Nanobody edits at a helix-and-loop site on a DUF1697 protein

The target is a DUF1697 domain-containing protein from Tenacibaculum, possibly a single domain of it, and the binder is a 113-residue nanobody.

Target sequence: MKTYIILLRGINVSGKNKLPMVALRKLLETLGFENISTYIQSGNIALSASMAKEEIATTIADGIRNSFAYEVPVFVYSVEEWKDLIQRSPFRDKEEKQQYFTFLSQNITMSEMEGFAKNDTFLIIEDVVYVNVIDGYGNSKLSTLFFENKLNVKATTRNFNTTIKLLELATNINE

Starting nanobody: QVQLQESGGGLVQPGGSLRLSCAASGTIRSLSNMGWYRQAPGKERELVASIHRVGLTIYAESVEGRFTISRDNVKNTLYLQMNSLKPEDTAMYYCRDRLDDSWGQGTQVTVSS

Predicted starting complex, target first:
Amino acid sequence: MKTYIILLRGINVSGKNKLPMVALRKLLETLGFENISTYIQSGNIALSASMAKEEIATTIADGIRNSFAYEVPVFVYSVEEWKDLIQRSPFRDKEEKQQYFTFLSQNITMSEMEGFAKNDTFLIIEDVVYVNVIDGYGNSKLSTLFFENKLNVKATTRNFNTTIKLLELATNINE
Amino acid sequence: QVQLQESGGGLVQPGGSLRLSCAASGTIRSLSNMGWYRQAPGKERELVASIHRVGLTIYAESVEGRFTISRDNVKNTLYLQMNSLKPEDTAMYYCRDRLDDSWGQGTQVTVSS
Repeated sequence: MKTYIILLRGINVSGKNKLPMVALRKLLETLGFENISTYIQSGNIALSASMAKEEIATTIADGIRNSFAYEVPVFVYSVEEWKDLIQRSPFRDKEEKQQYFTFLSQNITMSEMEGFAKNDTFLIIEDVVYVNVIDGYGNSKLSTLFFENKLNVKATTRNFNTTIKLLELATNINE
Repeated sequence: QVQLQESGGGLVQPGGSLRLSCAASGTIRSLSNMGWYRQAPGKERELVASIHRVGLTIYAESVEGRFTISRDNVKNTLYLQMNSLKPEDTAMYYCRDRLDDSWGQGTQVTVSS
């Protein structure tokens, strides 16, 4: 069995796609996942699975569709991939509260630099947009929706603190 | 409140090594989110390396492979092992507790060519 970090897009947002964490964990157990931990209600999951990584995303998406009638994009990372994407951030020298990670449903082979969002900057490496915001994320044009429209993909965003919390959860699974 | 005191700086030749120490006197499990920063004359202070409570380490690109951050929770001491030093590593080096946003006074590292 391997440990994975799972992100769900757009659950428990503005009264839509309501999915209690108790019900989510129960569904994941029914699907055959083990050592399930969640962090807050926005779909931050650490778990153990024996199936292939590609099958994990499909299995969870189908399970949510069959049990709740929601279409929820699912993002799957191994612990090693998760460590690597944090460590290679081009903004890793910036304050943690300024750093955001927008995860993309597919890899992007080009990067775009500053010039579109005043003091805020971004850089795309593979399937992650790294975002550095100066005056708070809520004031930035560099939103999840901005990148979804710009890149024609599905995306979900987490702050630096959440990425570390997920690593903590995944690390604790190895008891 | 955490008090931080750096030591171990000095003058060294290019290619040499130094080990910086940061002694912490803190109330709680200090050292859980710590970093080394540096500031060269005329430049802004920049992250060199950080370490989190799960042992994740993050390095600036310019020092990766040459510097190693570590901690000793028994001695409440943070370390920066600096190898293969270059003239561009010349700076004042600061220890920071990133949870409390507390800084040490700094220790000078000078790599003379």

The site comprises the target's helical residues Lys83, Ile86, Gln87, Glu96, Phe160, Ile164, Leu167 and Glu168 and its loop residues Arg92, Asp93 and Glu95. Numbering is sequential along each chain rather than by an antibody scheme. All structures and binding outcomes are computational estimates, and none has been measured. Each round edits the nanobody's best version so far, called the parent.

Round 1. Leu56Trp with Arg98Phe is predicted to weaken binding greatly. In the parent, CDR2 Leu56 rests against the target's Lys83, Gln87 and Leu167, and CDR3 Arg98 forms a salt bridge with target Glu96. The variant has no reliable bound pose, perhaps because tryptophan crowds the helices while phenylalanine removes a charge pair.

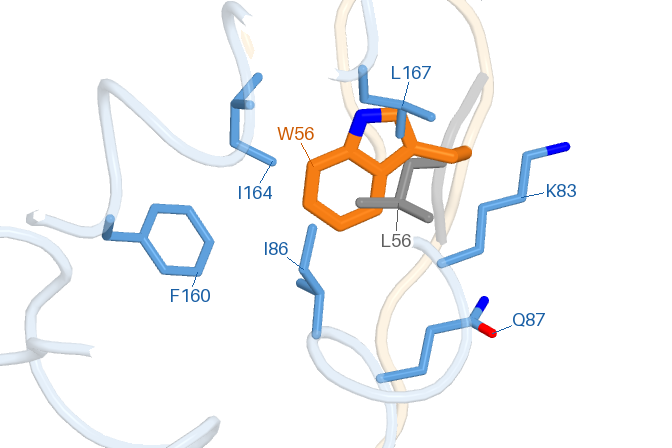
Leu56Trp is overlaid on the parent's pose near target Lys83, Gln87 and Leu167, with the old side chain gray, the new one orange and target residues blue. Dashes in these pictures mark polar contacts in a single prediction; a bond that most other predictions lack is treated as absent in the text.

Round 2. Asn33Pro, Ile58Leu and Tyr59Ala give a far poorer predicted binder, with no dependable placement. The parent's Asn33 only grazes target Glu96, but Ile58 lies against target Arg92 and Phe160, and the Tyr59 backbone hydrogen-bonds to Arg92. Alanine could keep that bond, so altered loop shape or packing may be responsible.

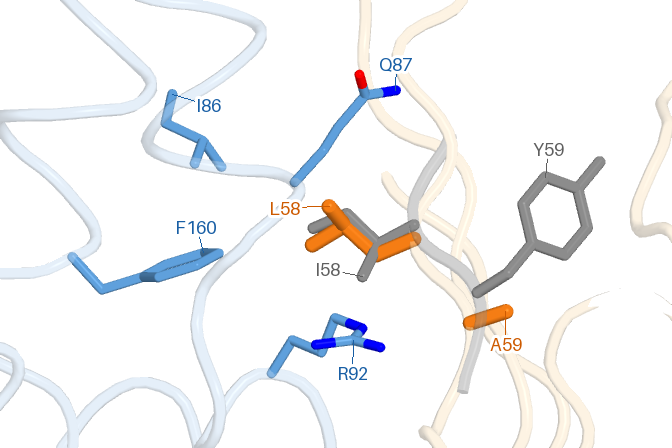
Ile58Leu and Tyr59Ala are shown near target Arg92 and Phe160.

Round 3. With Ile58Val and Arg98Asn, the modelled interaction gets much weaker and the pose becomes uncertain. Valine offers less surface to the target's Arg92 and Phe160, and neutral asparagine cannot replace the salt bridge to its Glu96.

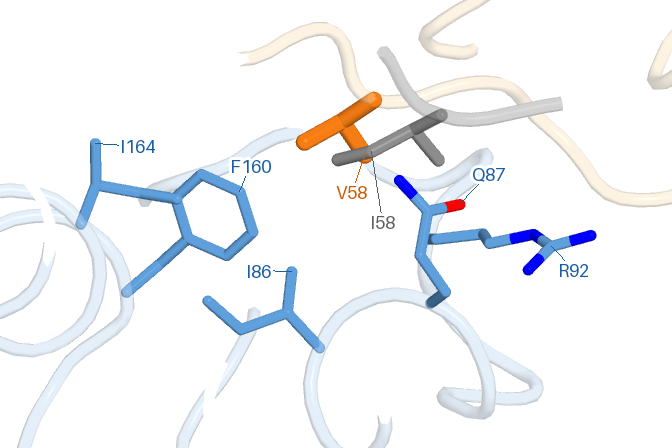
Ile58Val is shown near target Arg92 and Phe160.

Round 4. Thr57Tyr plus Arg96Asn is expected to hurt binding. The parent's Thr57 backbone hydrogen-bonds to target Gln87, and its CDR3 Arg96 pairs with target Glu95. The variant cannot be placed reliably, though losing that charge pair is a plausible cost.

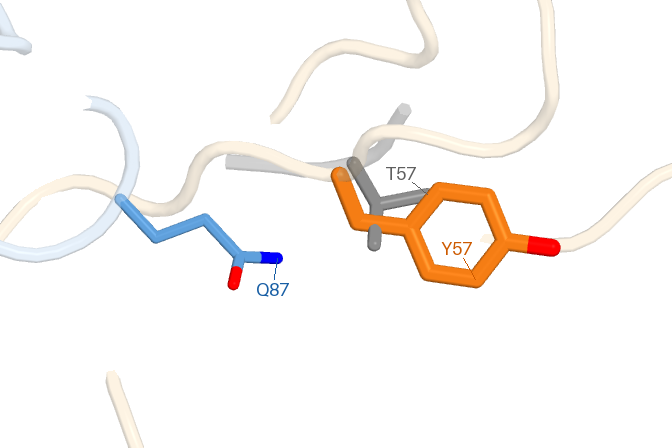
Thr57Tyr is shown beside target Gln87.

Round 5. The combination of Arg53Ser, Thr57Val and Arg98Tyr is computed to be highly unfavorable, leaving no trustworthy pose. Serine removes possible repulsion between Arg53 and target Lys165, but also a salt bridge to target Glu168. Tyrosine gives up the charge facing target Glu96, and valine removes a hydroxyl near target Gln87.

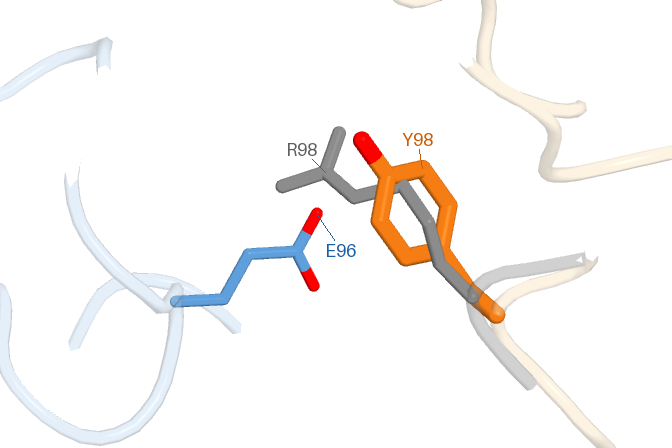
Arg98Tyr is overlaid on the parent's pose beside target Glu96.

Round 6. Arg53Asn, Ile58Leu and Tyr59Trp are predicted to weaken binding sharply. The charge facing target Glu168 disappears, and both residues along target Arg92 change shape. Without a credible pose, the damage cannot be located.

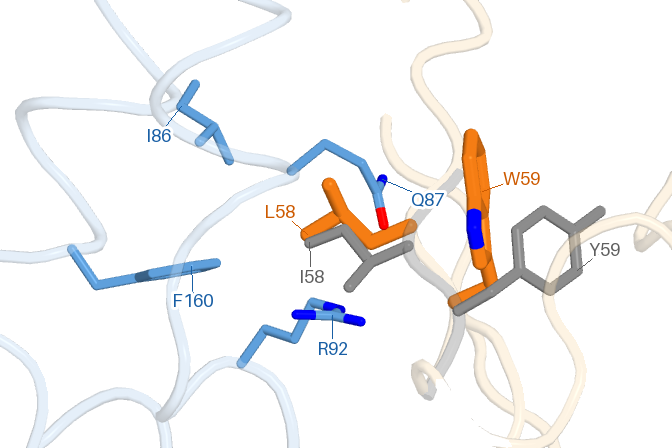
Ile58Leu and Tyr59Trp are shown near target Arg92 and Phe160.

Round 7. Ser32Arg, Arg98His and Leu99Asp yield a better predicted binder, which becomes the parent. His98 still lies against target Glu96, with a hydrogen bond replacing the salt bridge, so arginine is not essential here. Positions 32 and 99 make no lasting target contact before or after, and the contacts do not explain the gain.

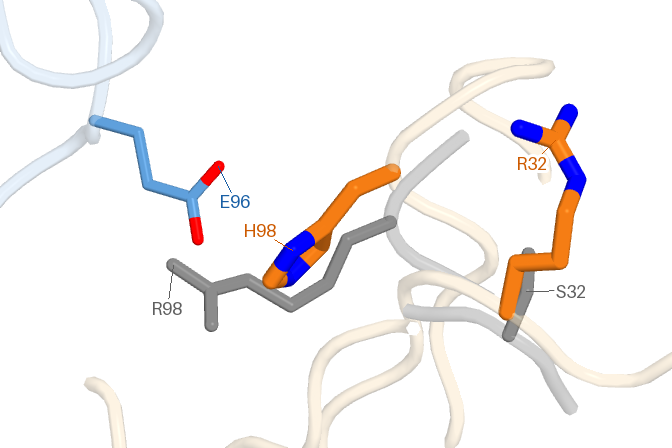
Arg98His and Ser32Arg are shown with target Glu96.

Round 8. Ser50Thr, Val54Thr and Arg96Lys are together expected to hurt. Thr50 loses serine's faint contact with target Glu96, while Thr54 still meets target Leu167 and Glu168, with a more polar side chain. Lys96 fails to keep the salt bridge to target Glu95, suggesting that arginine's reach or geometry matters. The binder's His52 also loses its contacts with target Glu96 and Phe160.

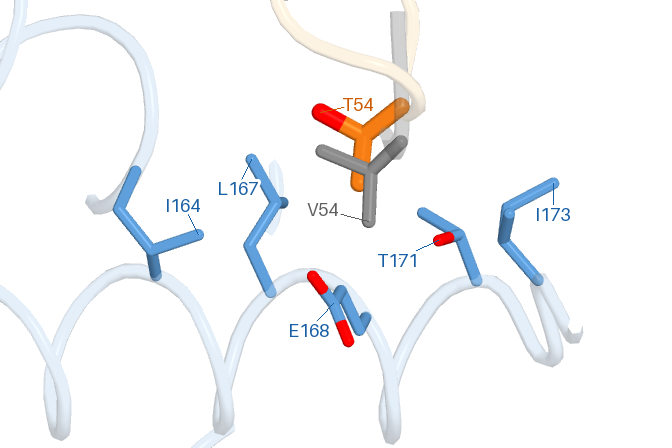
Val54Thr is shown near target Leu167 and Glu168.

Round 9. After Leu56Pro, Thr57Val and Tyr59Phe, the modelled interaction is far weaker, with no settled pose. The parent's Leu56 covers target Lys83, Ile86, Gln87 and Leu167. Proline would shrink that cover and could distort the neighboring backbone, which bonds to target Gln87 and Arg92.

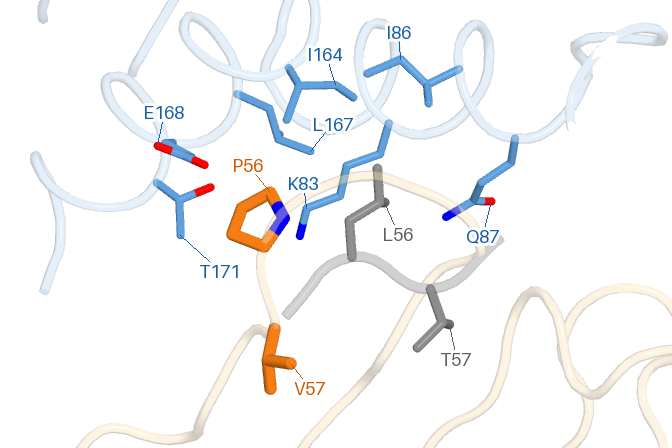
Leu56Pro and Thr57Val are shown near target Lys83, Ile86, Gln87 and Leu167.

Round 10. Ser30Asn, His52Phe and His98Phe leave predicted binding about the same, so the parent stays. Phe52 keeps histidine's contacts with target Phe160 and Ile164, but both hydrogen bonds from the histidines to target Glu96 vanish. The binder's Arg96 switches from target Glu95 to Glu96, possibly compensating. Asn30 merely brushes target Glu175, and Phe98 makes no lasting contact.

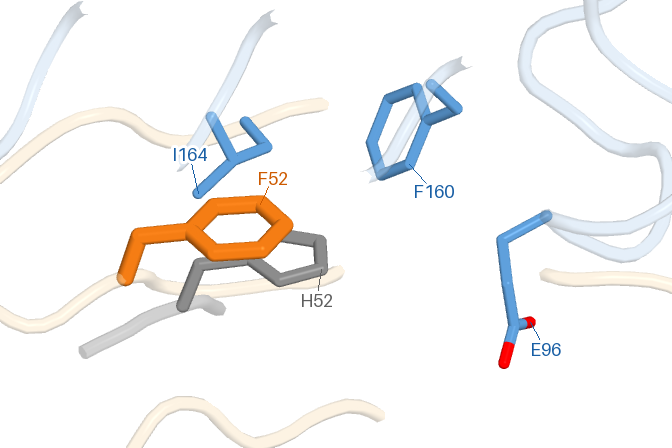
His52Phe is shown with target Glu96, Phe160 and Ile164.

Round 11. Leu56Val, Tyr59Pro and His98Tyr make a much poorer predicted binder, without a reliable pose. Valine may be too short for leucine's helical patch, and proline lacks the backbone NH and restricts the chain beside target Arg92. Tyrosine may also disturb the hydrogen bond to target Glu96.

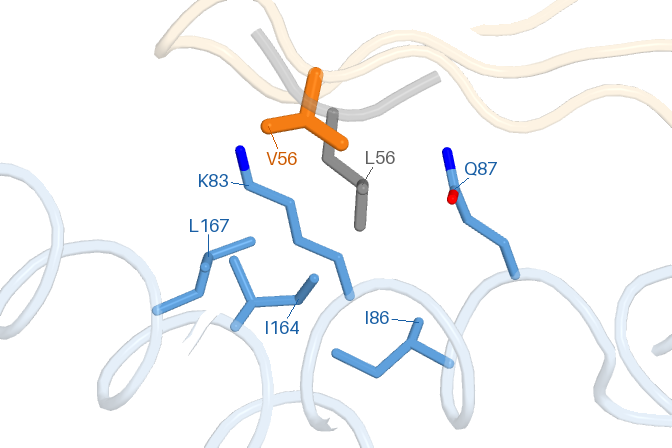
Leu56Val is overlaid on the parent's pose near target Lys83, Ile86, Gln87 and Leu167.

Round 12. Leu56Ile, Thr57Ser and Ile58Phe are computed to be strongly unfavorable, and the pose is again unresolved. These edits preserve chemical character but change branching or size along the target's Gln87, Arg92 and Leu167. This stretch of CDR2 therefore seems to need a particular shape.

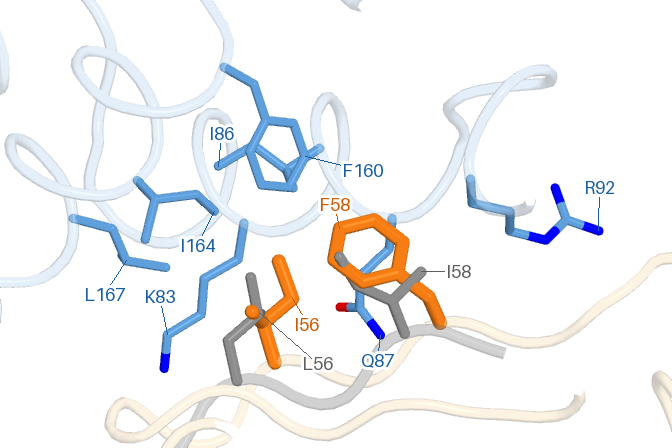
Leu56Ile and Ile58Phe are shown near target Gln87, Arg92, Phe160 and Leu167.

Round 13. Asn33Arg with His52Phe is predicted to strengthen binding, and both edits are kept. Where Asn33 had no stable contact, Arg33 lies against target Glu96 and forms a salt bridge. Phe52 gives up its hydrogen bond to that glutamate but stays on target Phe160 and Ile164. Comparison with round 10 suggests that Arg33 contributes, although neither edit is tested alone. The gain comes despite losing the binder's Arg53 salt bridge to Glu168 and its Ile58 contact with Phe160.

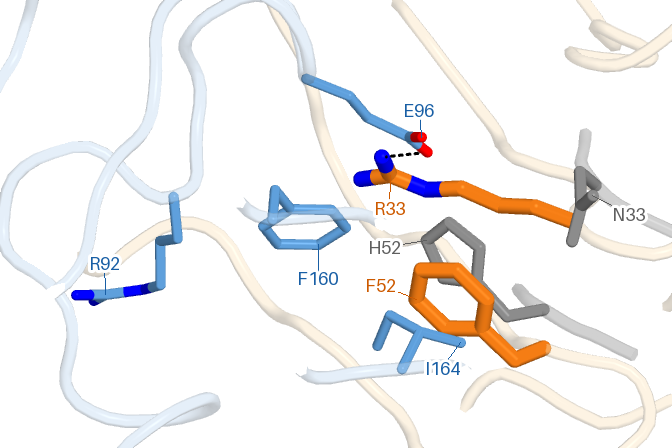
His52Phe and Asn33Arg are shown with target Glu96, Phe160 and Ile164.

Round 14. Ser30Asn, Arg32Leu and Ile58Leu are expected to hurt binding. Position 30 stays clear of the target, and Leu32 loses arginine's light contact with target Ile164 and Glu168. Leu58 shifts from target Arg92 to Ile86 and Gln87, while the binder's Val54 gains contact with target Thr171. Leaving Arg92 or removing positive charge near the glutamates could explain the decline.

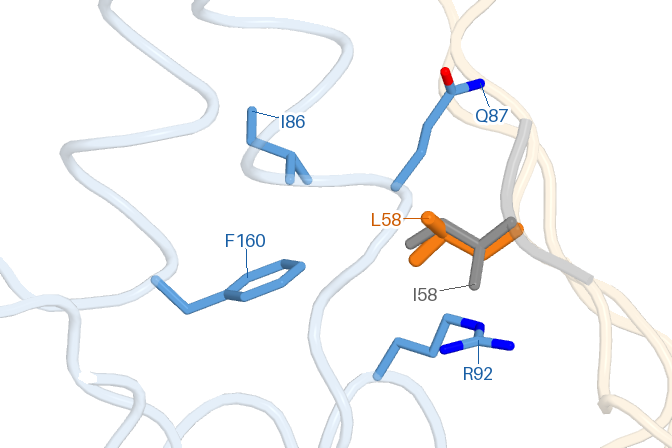
Ile58Leu is shown with target Ile86, Gln87 and Arg92.

Round 15. With Arg32Tyr, Leu56Pro and Ile58Leu, the modelled interaction weakens drastically and no pose is convincing. Round 14 retains a pose with Leu58 and without Arg32, so proline's disruption of the contact with target Ile86 and Leu167 is the likelier cause, though tyrosine may contribute.

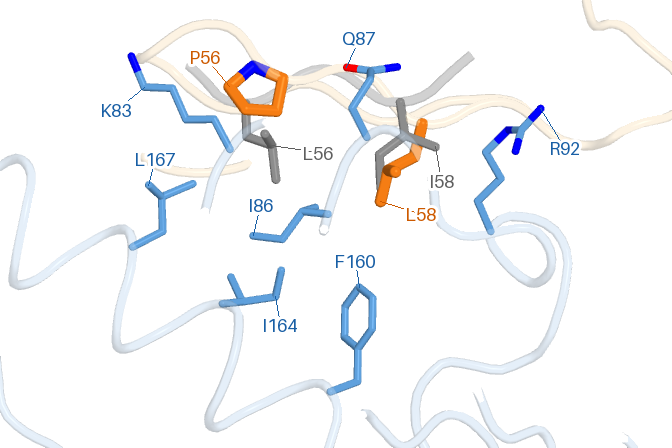
Leu56Pro and Ile58Leu are shown near target Ile86, Gln87, Arg92 and Leu167.

Round 16. Met34Leu, Val54Ile and His98Phe are computed to be favorable and are carried forward. Ile54 keeps valine's contacts with target Leu167 and Glu168, and its extra carbon may fill the space better. Position 34 remains away from the target, and Phe98, like the parent's histidine, only skims target Glu96. The binder's Arg33 lies less closely against that glutamate but keeps its salt bridge. No single edit clearly accounts for the gain.

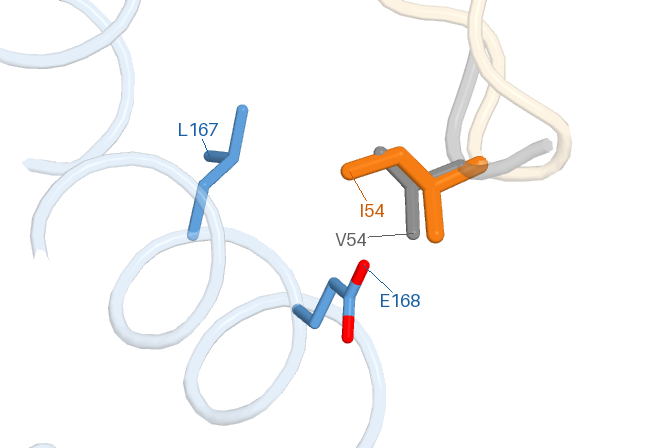
Val54Ile is shown against target Leu167 and Glu168.

The round 16 design is the best overall, a far better predicted binder than the start, with a confidently modelled interface. It carries Ser32Arg, Asn33Arg, Met34Leu, His52Phe, Val54Ile, His98Phe and Leu99Asp.

Final nanobody: QVQLQESGGGLVQPGGSLRLSCAASGTIRSLRRLGWYRQAPGKERELVASIFRIGLTIYAESVEGRFTISRDNVKNTLYLQMNSLKPEDTAMYYCRDFDDDSWGQGTQVTVSS

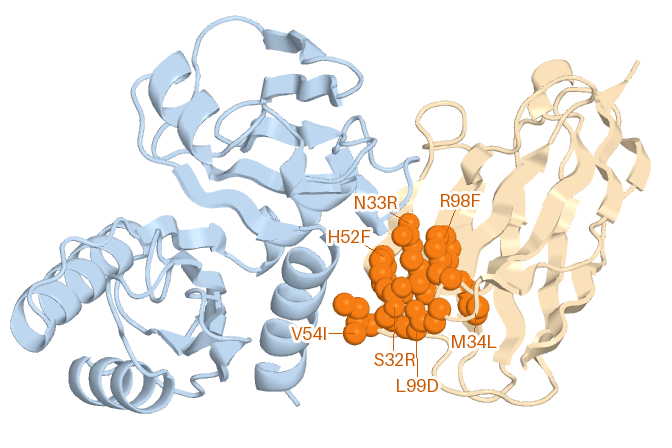
The final complex shows the target in pale blue, the binder in pale orange and side chains that differ from the start as orange spheres.

The predictions favor a hydrophobic CDR2 face against the target's helices. The binder's Phe52 covers Phe160 and Ile164, its Ile54 meets Leu167 and Glu168, and its Leu56 spans Lys83, Ile86, Gln87 and Leu167. Binder Thr57 hydrogen-bonds to Gln87, while Ile58, the Tyr59 backbone and a salt bridge from framework Glu64 hold target Arg92. Framework Leu47 rests against target Asp93.

They also favor arginines facing the target's glutamates: binder Arg32 and Arg33 pair with Glu96, and binder Arg96 with Glu95. Position 98 accepts histidine or phenylalanine in some backgrounds. The changes to avoid are replacing the binder's Arg96, even with lysine, and reshaping its positions 56 to 59. Every such variant is a poorer predicted binder, although each carries several edits, so the individual requirements remain inferences.